Student: A lone phenylalanine stands out at this site, the only aromatic residue among its helices and strands. The target is a tail assembly chaperone from Ktedonobacteraceae, and the binder is a nanobody.

Target sequence: MSEQFLFDDFFVAQDASDEGELIEVEINDRLVPVYIKRGLSFEDKAAAKAVGVKQRVKPNGEVEIVSMDEAAFAVELLYRCIVSWPFVYSSGRKVPVSRENIRLMLSEGAEAVAQVLLQRINKKREAKQPFTTPSE

Starting nanobody: EVQLVESGGGVVQPGGSLRLSCAASGSTDSILPMAWYRQAPGKQRELVALIDVFGDTLSADSVKGRFTISRVNAKDTVYLQMNSLRPEDTALYYCYMRNFRWDGGINYWGQGTLVTVSS

Co-folded model of the target and the binder:
């Protein structure tokens, strides 16, 4: 029966040992394997919005966009979503996933990873509310 | 380069419904913030509804519960479902999109589609 309120349908698991979901992103003409979280929690989305997109709903209900910082938004989004990436220094030491290192990525690469994440999030939302006509 | 084309405007009686649509020409693979704005004669342009990159929506209080914004990302298309229309909703309705870029976004505006609510 599909009437149960299963945890996995309503929550994002926070398991430090979970390697995440593999995506491949083209950066600098190379396919880069990146592991991302299987989903974003409310807290993750709120954190990214707090640094990158400021909106205000006035007491009279009017909505105002106060500022936009796409770079800050993308850095926080990537930081919250990336579990691991394959980058190494010339020494062979792994590059840690950190906000500082994300800020140093080539802009096209960071944008590409962010867009794959956003596309996945929106695809799941559309799948739950498919946009179809009644007729075939 | 992206151009936005609105459609679905027209004349409707109070209490009626319309669905506006906005299609982007010059296809993009990107998830972008999109919105509807309106401008009534003699008034400043105002935000009506917005859908962000996560698919979360916000609406102006004047239309809350009556207007719903939605998006079909595969076609870069945004809709505005307008129910329980009132004469004060009469305005030119503009589609808005902000191109997500690391070095700052670019704002795109449509030409507008006219909605007239009158007896």

How do the two meet?

Tutor: That residue is the target's Phe73, with each chain numbered sequentially rather than by an antibody scheme. Of the nanobody's three binding loops, CDR2 sets Val53 and Phe54 against it, CDR3 adds Phe100, and CDR1 lies along the helix bearing target Gln115 and Leu118. All structures here are computed, and every effect on binding is an estimate that no experiment has checked. Each step is compared with the parent, the best design so far.

Student: What does Leu58Ile do in the binder's CDR2?

Tutor: Predicted binding is about the same. Leucine rests against target Val63, whereas isoleucine only grazes target Gln55. The exchange seems to matter little in this setting, and Leu58 stays.

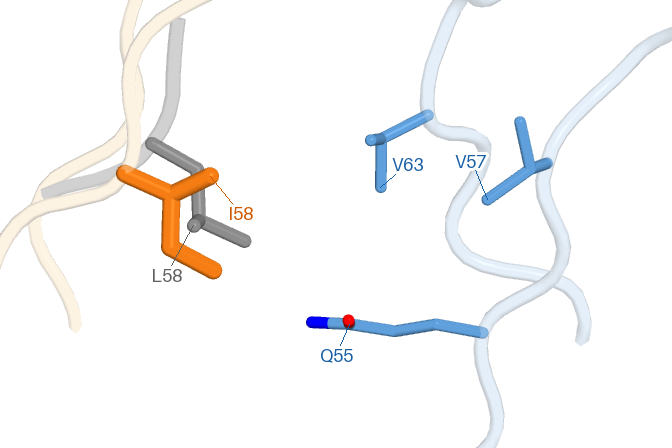
Binder Leu58Ile, with the old side chain in gray, the new one in orange, and target Gln55, Val57 and Val63 in blue. Only one of the repeated predictions is pictured each time, with dashes for its possible hydrogen bonds; the text follows the consensus of the predictions, so the two can differ.

Student: What about Ile31Gln in CDR1 together with Trp102Phe in CDR3?

Tutor: That variant is a poorer predicted binder. Gln31 still meets target Leu118 but lacks isoleucine's backbone hydrogen bond to Gln115 and its packing against Gln119 and Asn122. Phe102 keeps target Ala74, Ala110 and Glu111, but loses Val75, Ser107 and the backbone hydrogen bond to Glu111. Either mutation could be responsible, and neither is kept.

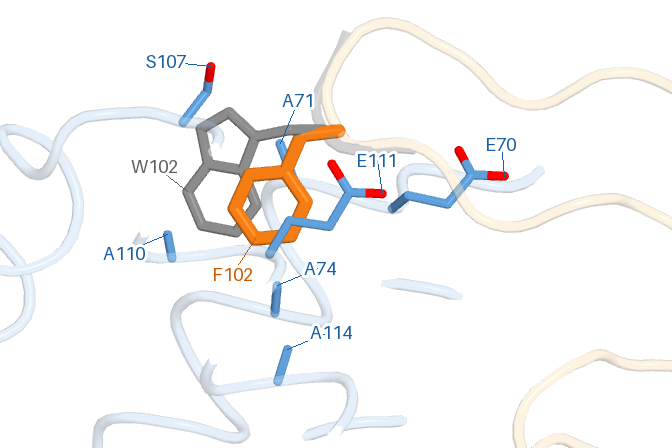
Binder Trp102Phe near target Ala74, Ser107, Ala110 and Glu111.

Student: And Asp29Leu in CDR1?

Tutor: It is expected to reduce affinity and is dropped. Asp29 has a backbone hydrogen bond to target Gln119, but the variant cannot be placed reliably on the target, so the cause is unclear.

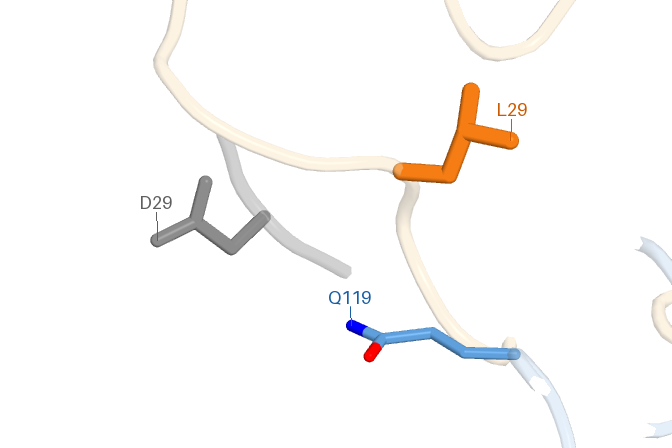
Binder Asp29Leu, laid onto the parent's pose, beside target Gln119.

Student: How does Trp102Asn fare?

Tutor: It brings a large predicted loss, so Trp102 stays. Tryptophan covers target Ala74, Val75, Ser107, Ala110 and Glu111, while the asparagine variant has no dependable bound arrangement. A polar amide plausibly suits this partly nonpolar patch badly, since burying it means giving up hydrogen bonds to water.

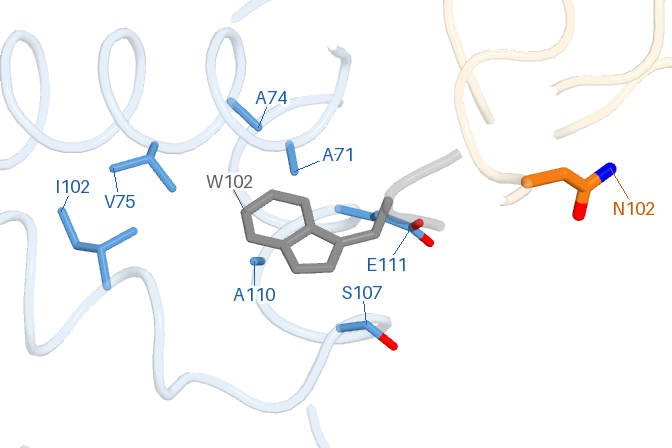
Binder Trp102Asn, laid onto the parent's pose, with target Ala74, Val75, Ser107, Ala110 and Glu111.

Student: What happens with Asn99Lys in the same loop?

Tutor: Expected affinity is essentially unchanged. Asparagine only brushes target Glu70, and lysine finds no lasting partner. Some contacts elsewhere fade, including binder Phe100 against target Phe73, without evident cost. The parent stands.

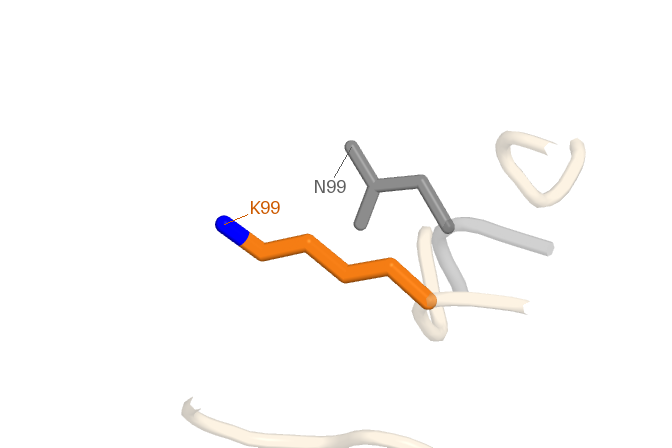
Binder Asn99Lys, with no target residue close enough to be drawn.

Student: And Trp102Val?

Tutor: This is a better predicted binder and becomes the parent. Valine keeps the packing against target Ser107 and Glu111 and the backbone hydrogen bond to Glu111, while giving up Ala74, Val75 and Ala110. A smaller footprint does not itself explain the gain. Perhaps a compact nonpolar side chain fits more easily than a big ring while avoiding asparagine's burial cost.

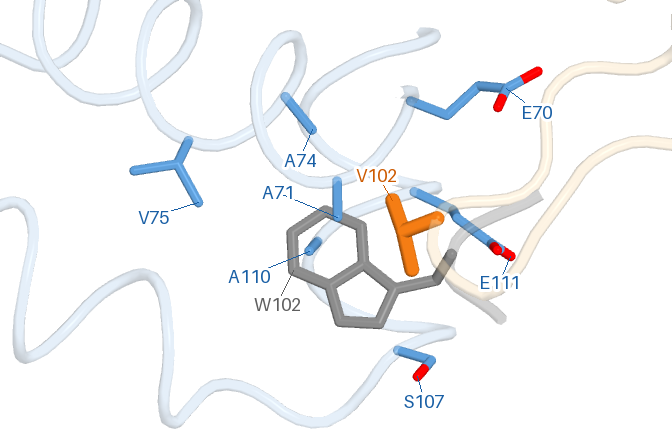
Binder Trp102Val among target Ala74, Val75, Ser107, Ala110 and Glu111.

Student: What comes of Phe54Met in CDR2 with Gly104Asn in CDR3?

Tutor: A predicted loss, and both are discarded. Phe54 lies against target Lys45, Lys49, Phe73, Leu77, Leu118 and Ile121. Methionine adds a backbone hydrogen bond to target Arg125 but no longer reaches Leu77, Leu118 or Ile121. Gly104 skims target Glu70, and Asn104 holds no stable contact. The ring may fill that hydrophobic space better, though this step cannot separate the mutations.

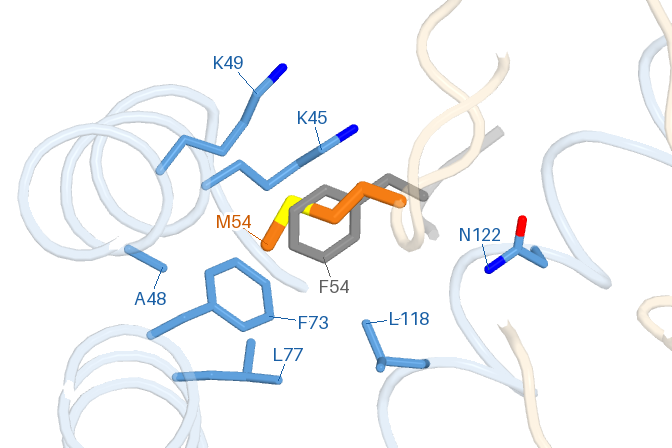
Binder Phe54Met with target Lys45, Lys49, Phe73, Leu77 and Leu118.

Student: What about the binder's neighboring position, with Val53Ile?

Tutor: That is expected to enhance affinity, and it is carried forward. Isoleucine retains valine's contacts with target Phe73 and Leu118 and the backbone hydrogen bond to Asn122, and it also reaches Met68. Its extra carbon probably extends the hydrophobic packing. CDR1 adjusts too: binder Ser30 takes over from Ile31 at target Gln115 and Leu118, and binder Asp29 leaves target Gln119 and sits near Glu111.

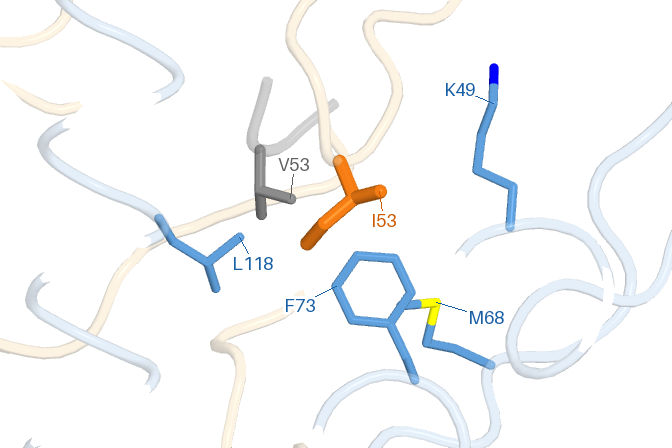
Binder Val53Ile with target Lys49, Met68, Phe73 and Leu118.

Student: How do Ser30Thr and Leu58Ile do together?

Tutor: They give a much poorer predicted binder, so neither is taken up. In the parent, Ser30 has a backbone hydrogen bond to target Gln115 and touches Leu118, while Leu58 just reaches target Val63. The variant's placement is too uncertain to show which mutation matters.

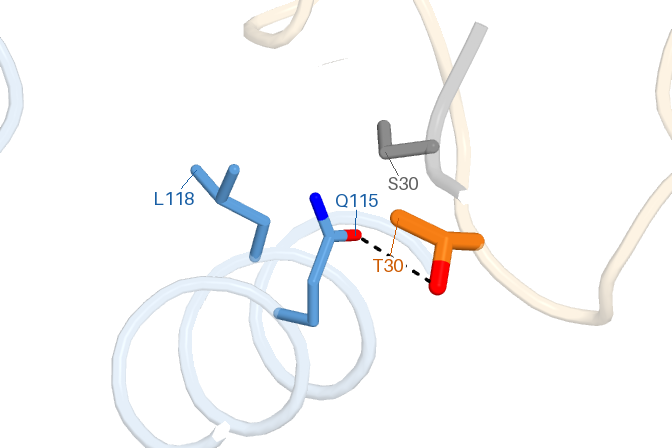
Binder Ser30Thr beside target Gln115 and Leu118.

Student: What does Asp29Leu do on the current parent?

Tutor: It is again a predicted loss and is set aside. Leucine removes a negative charge near target Glu111 and settles against Gln119, which looks helpful locally. However, binder Ile53 loses its packing with target Phe73 and its backbone hydrogen bond to Asn122. Those losses may outweigh the local benefit, even though binder Leu32 picks up Phe73.

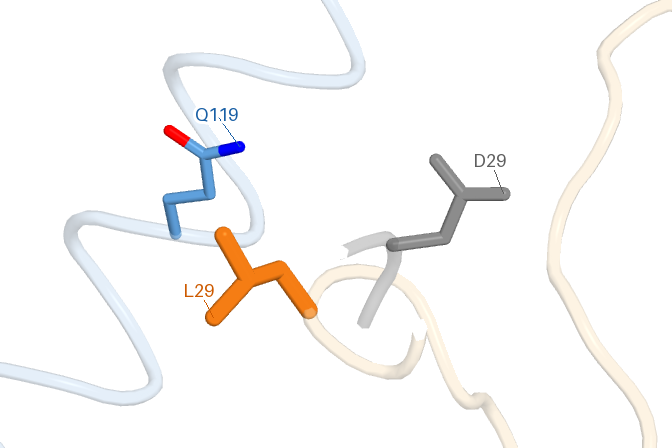
Binder Asp29Leu beside target Gln119, with the parent laid onto the new pose.

Student: And Asp29Leu combined with Leu58Ile?

Tutor: The pair is expected to reduce affinity sharply, and the parent is retained. No trustworthy pose shows what replaces Asp29 near target Glu111 or Leu58 at the edge of target Val63. The drop exceeds that for Asp29Leu alone, suggesting that Leu58Ile, neutral at first, can be costly in another background.

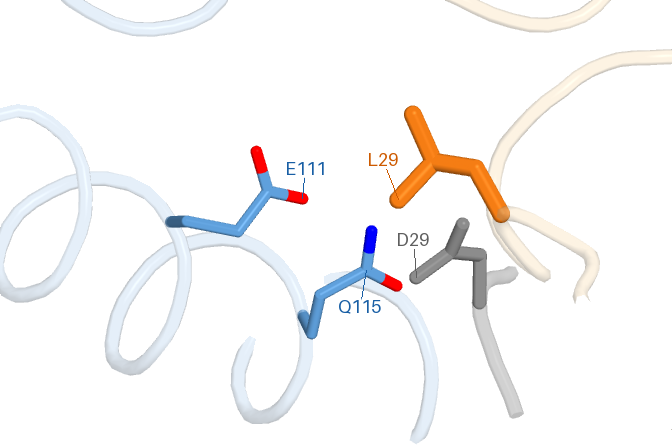
Binder Asp29Leu, laid onto the parent's pose, with target Glu111 and Gln115.

Student: What about Ser30Thr with Pro33Met, both in CDR1?

Tutor: They yield a predicted gain, and both enter the parent. Threonine keeps serine's backbone hydrogen bond to target Gln115 and its contact with Leu118, and adds a further hydrogen bond to Gln115. Pro33 has no regular partner, whereas methionine leans on target Met68. Binder Leu32 also comes to rest against the target's Val53, Met68 and Glu70, although binder Ile53 loses its bond to target Asn122. Removing proline may let the loop settle differently, but the credit belongs to the pair.

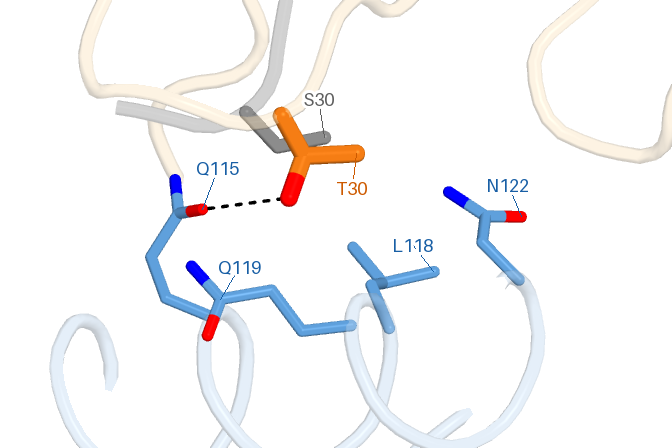
Binder Ser30Thr with target Gln115, Leu118, Gln119 and Asn122.

Student: What does Gly104Asn do by itself?

Tutor: It makes a far poorer predicted binder, so glycine stays. Either residue only skims target Glu70, but the binder shifts position, and its Leu32, Leu47 and Leu50 come away from target Val53, Val63 and Gln55, respectively. Glycine may permit a loop shape or close approach that asparagine disturbs.

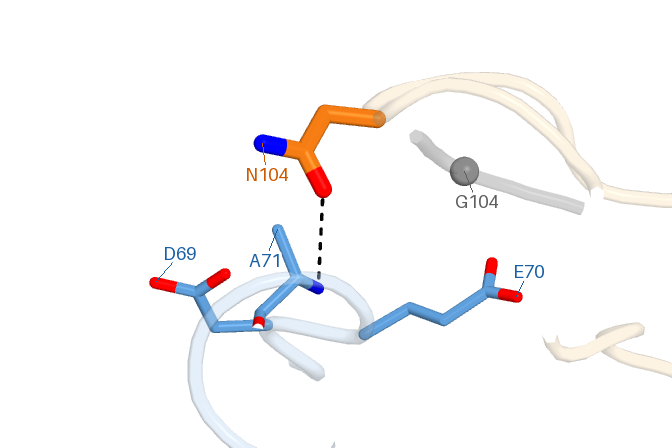
Binder Gly104Asn near target Asp69, Glu70 and Ala71.

Student: And Leu58His in CDR2 with Gly105Tyr in CDR3?

Tutor: The predicted loss is large, and neither is adopted. In this parent, Leu58 nestles against target Gln55, Arg56, Val57 and Val63, and Gly105 has a backbone hydrogen bond to target Glu70. The variant has no convincing pose. Added polarity at 58 or bulk at 105 could each be the cause.

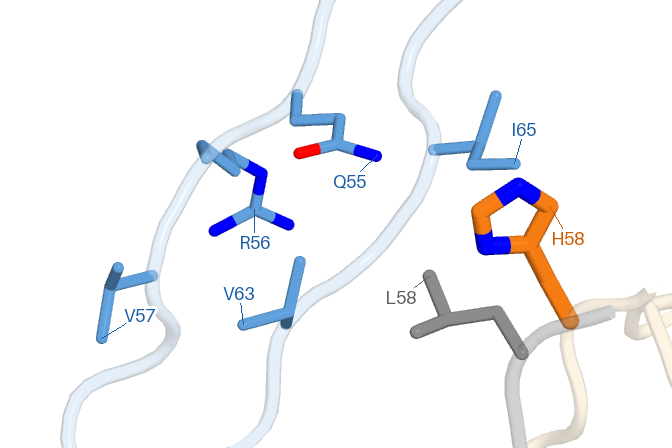
Binder Leu58His with target Gln55, Arg56, Val57, Val63 and Ile65.

Student: How about Leu58Asn alone?

Tutor: It is expected to reduce affinity, so leucine remains. Asparagine makes only glancing contact with target Gln55 and Val63, and binder Leu47 loses target Ile65. These strands appear to prefer a nonpolar partner, and the isoleucine results hint that shape matters too.

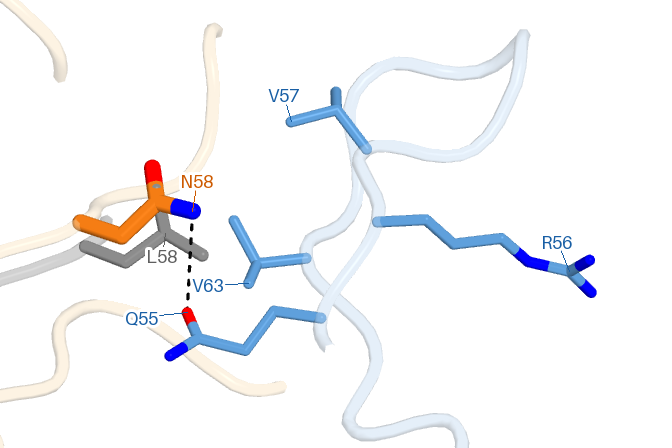
Binder Leu58Asn with target Gln55, Arg56, Val57 and Val63.

Student: What does Thr30Ile change?

Tutor: Predicted binding stays roughly level, and Thr30 is retained. Isoleucine gives up the hydrogen bonds to target Gln115 but lies against Gln115, Leu118 and Gln119, while binder Phe100 gains target Ala114. Packing seems to compensate for the lost polar contacts.

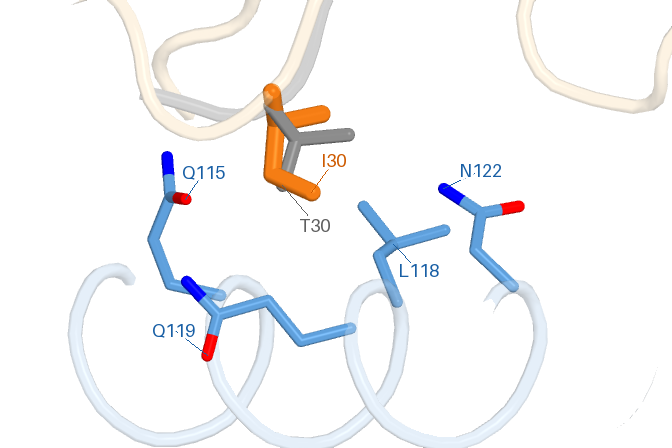
Binder Thr30Ile with target Gln115, Leu118, Gln119 and Asn122.

Student: And Met33Arg in that loop?

Tutor: It is expected to reduce affinity greatly and is not kept. Arginine scarcely reaches target Met68, where methionine sits snugly. Binder Leu32 also loses target Val53, and binder Leu47 loses target Val63 and Ile65. A long, charged side chain probably unsettles this hydrophobic cluster.

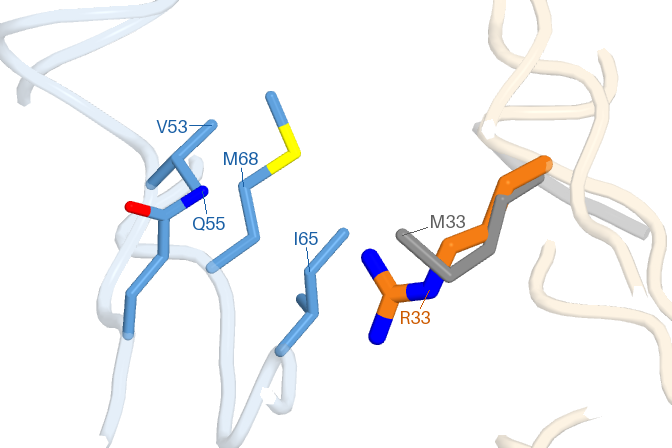
Binder Met33Arg with target Val53, Gln55, Ile65 and Met68.

Student: Which design comes out best overall?

Tutor: The one carrying Ser30Thr, Pro33Met, Val53Ile and Trp102Val. It is a far better predicted binder than the starting nanobody, and its interface is modeled with confidence.

Final nanobody: EVQLVESGGGVVQPGGSLRLSCAASGSTDTILMMAWYRQAPGKQRELVALIDIFGDTLSADSVKGRFTISRVNAKDTVYLQMNSLRPEDTALYYCYMRNFRVDGGINYWGQGTLVTVSS

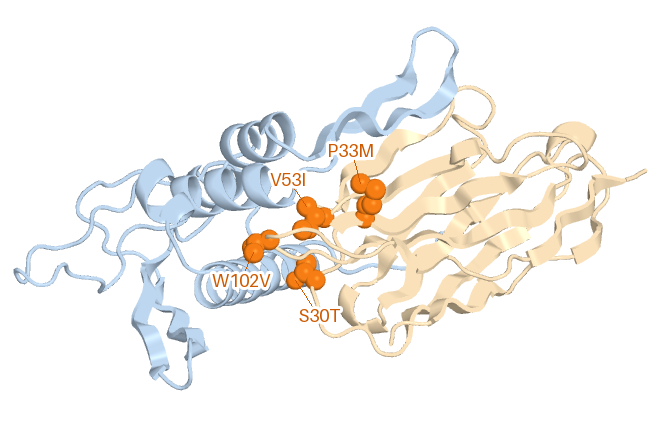
The whole final complex, with the target in pale blue, the binder in pale orange, and side chains that differ from the start as orange spheres.

Student: So what does this target want from a binder?

Tutor: The predictions favor a hydrophobic center, with binder Ile53, Phe54 and Phe100 around target Phe73. Beside it, they favor nonpolar cover for the target's strands: binder Leu32 and Met33 at target Met68, and binder Leu47 and Leu58 at target Val63. At binder position 102, compact valine is preferred to tryptophan, while position 30 accepts either threonine's hydrogen bonding or isoleucine's packing at target Gln115.

Modeled salt bridges flank this center, from binder Asp52 and Asp56 to target Lys49, Arg98 to target Glu70, and Arg101 to target Glu111, though no step tests them directly.

On the binder, the predictions disfavor asparagine at 58, 102 or 104, arginine at 33 and leucine at 29. They support keeping Gly104 even though it hardly touches the target. Keeping Ile31, Phe54 and Gly105 is the cautious choice, since the evidence against replacing them comes only from paired mutations.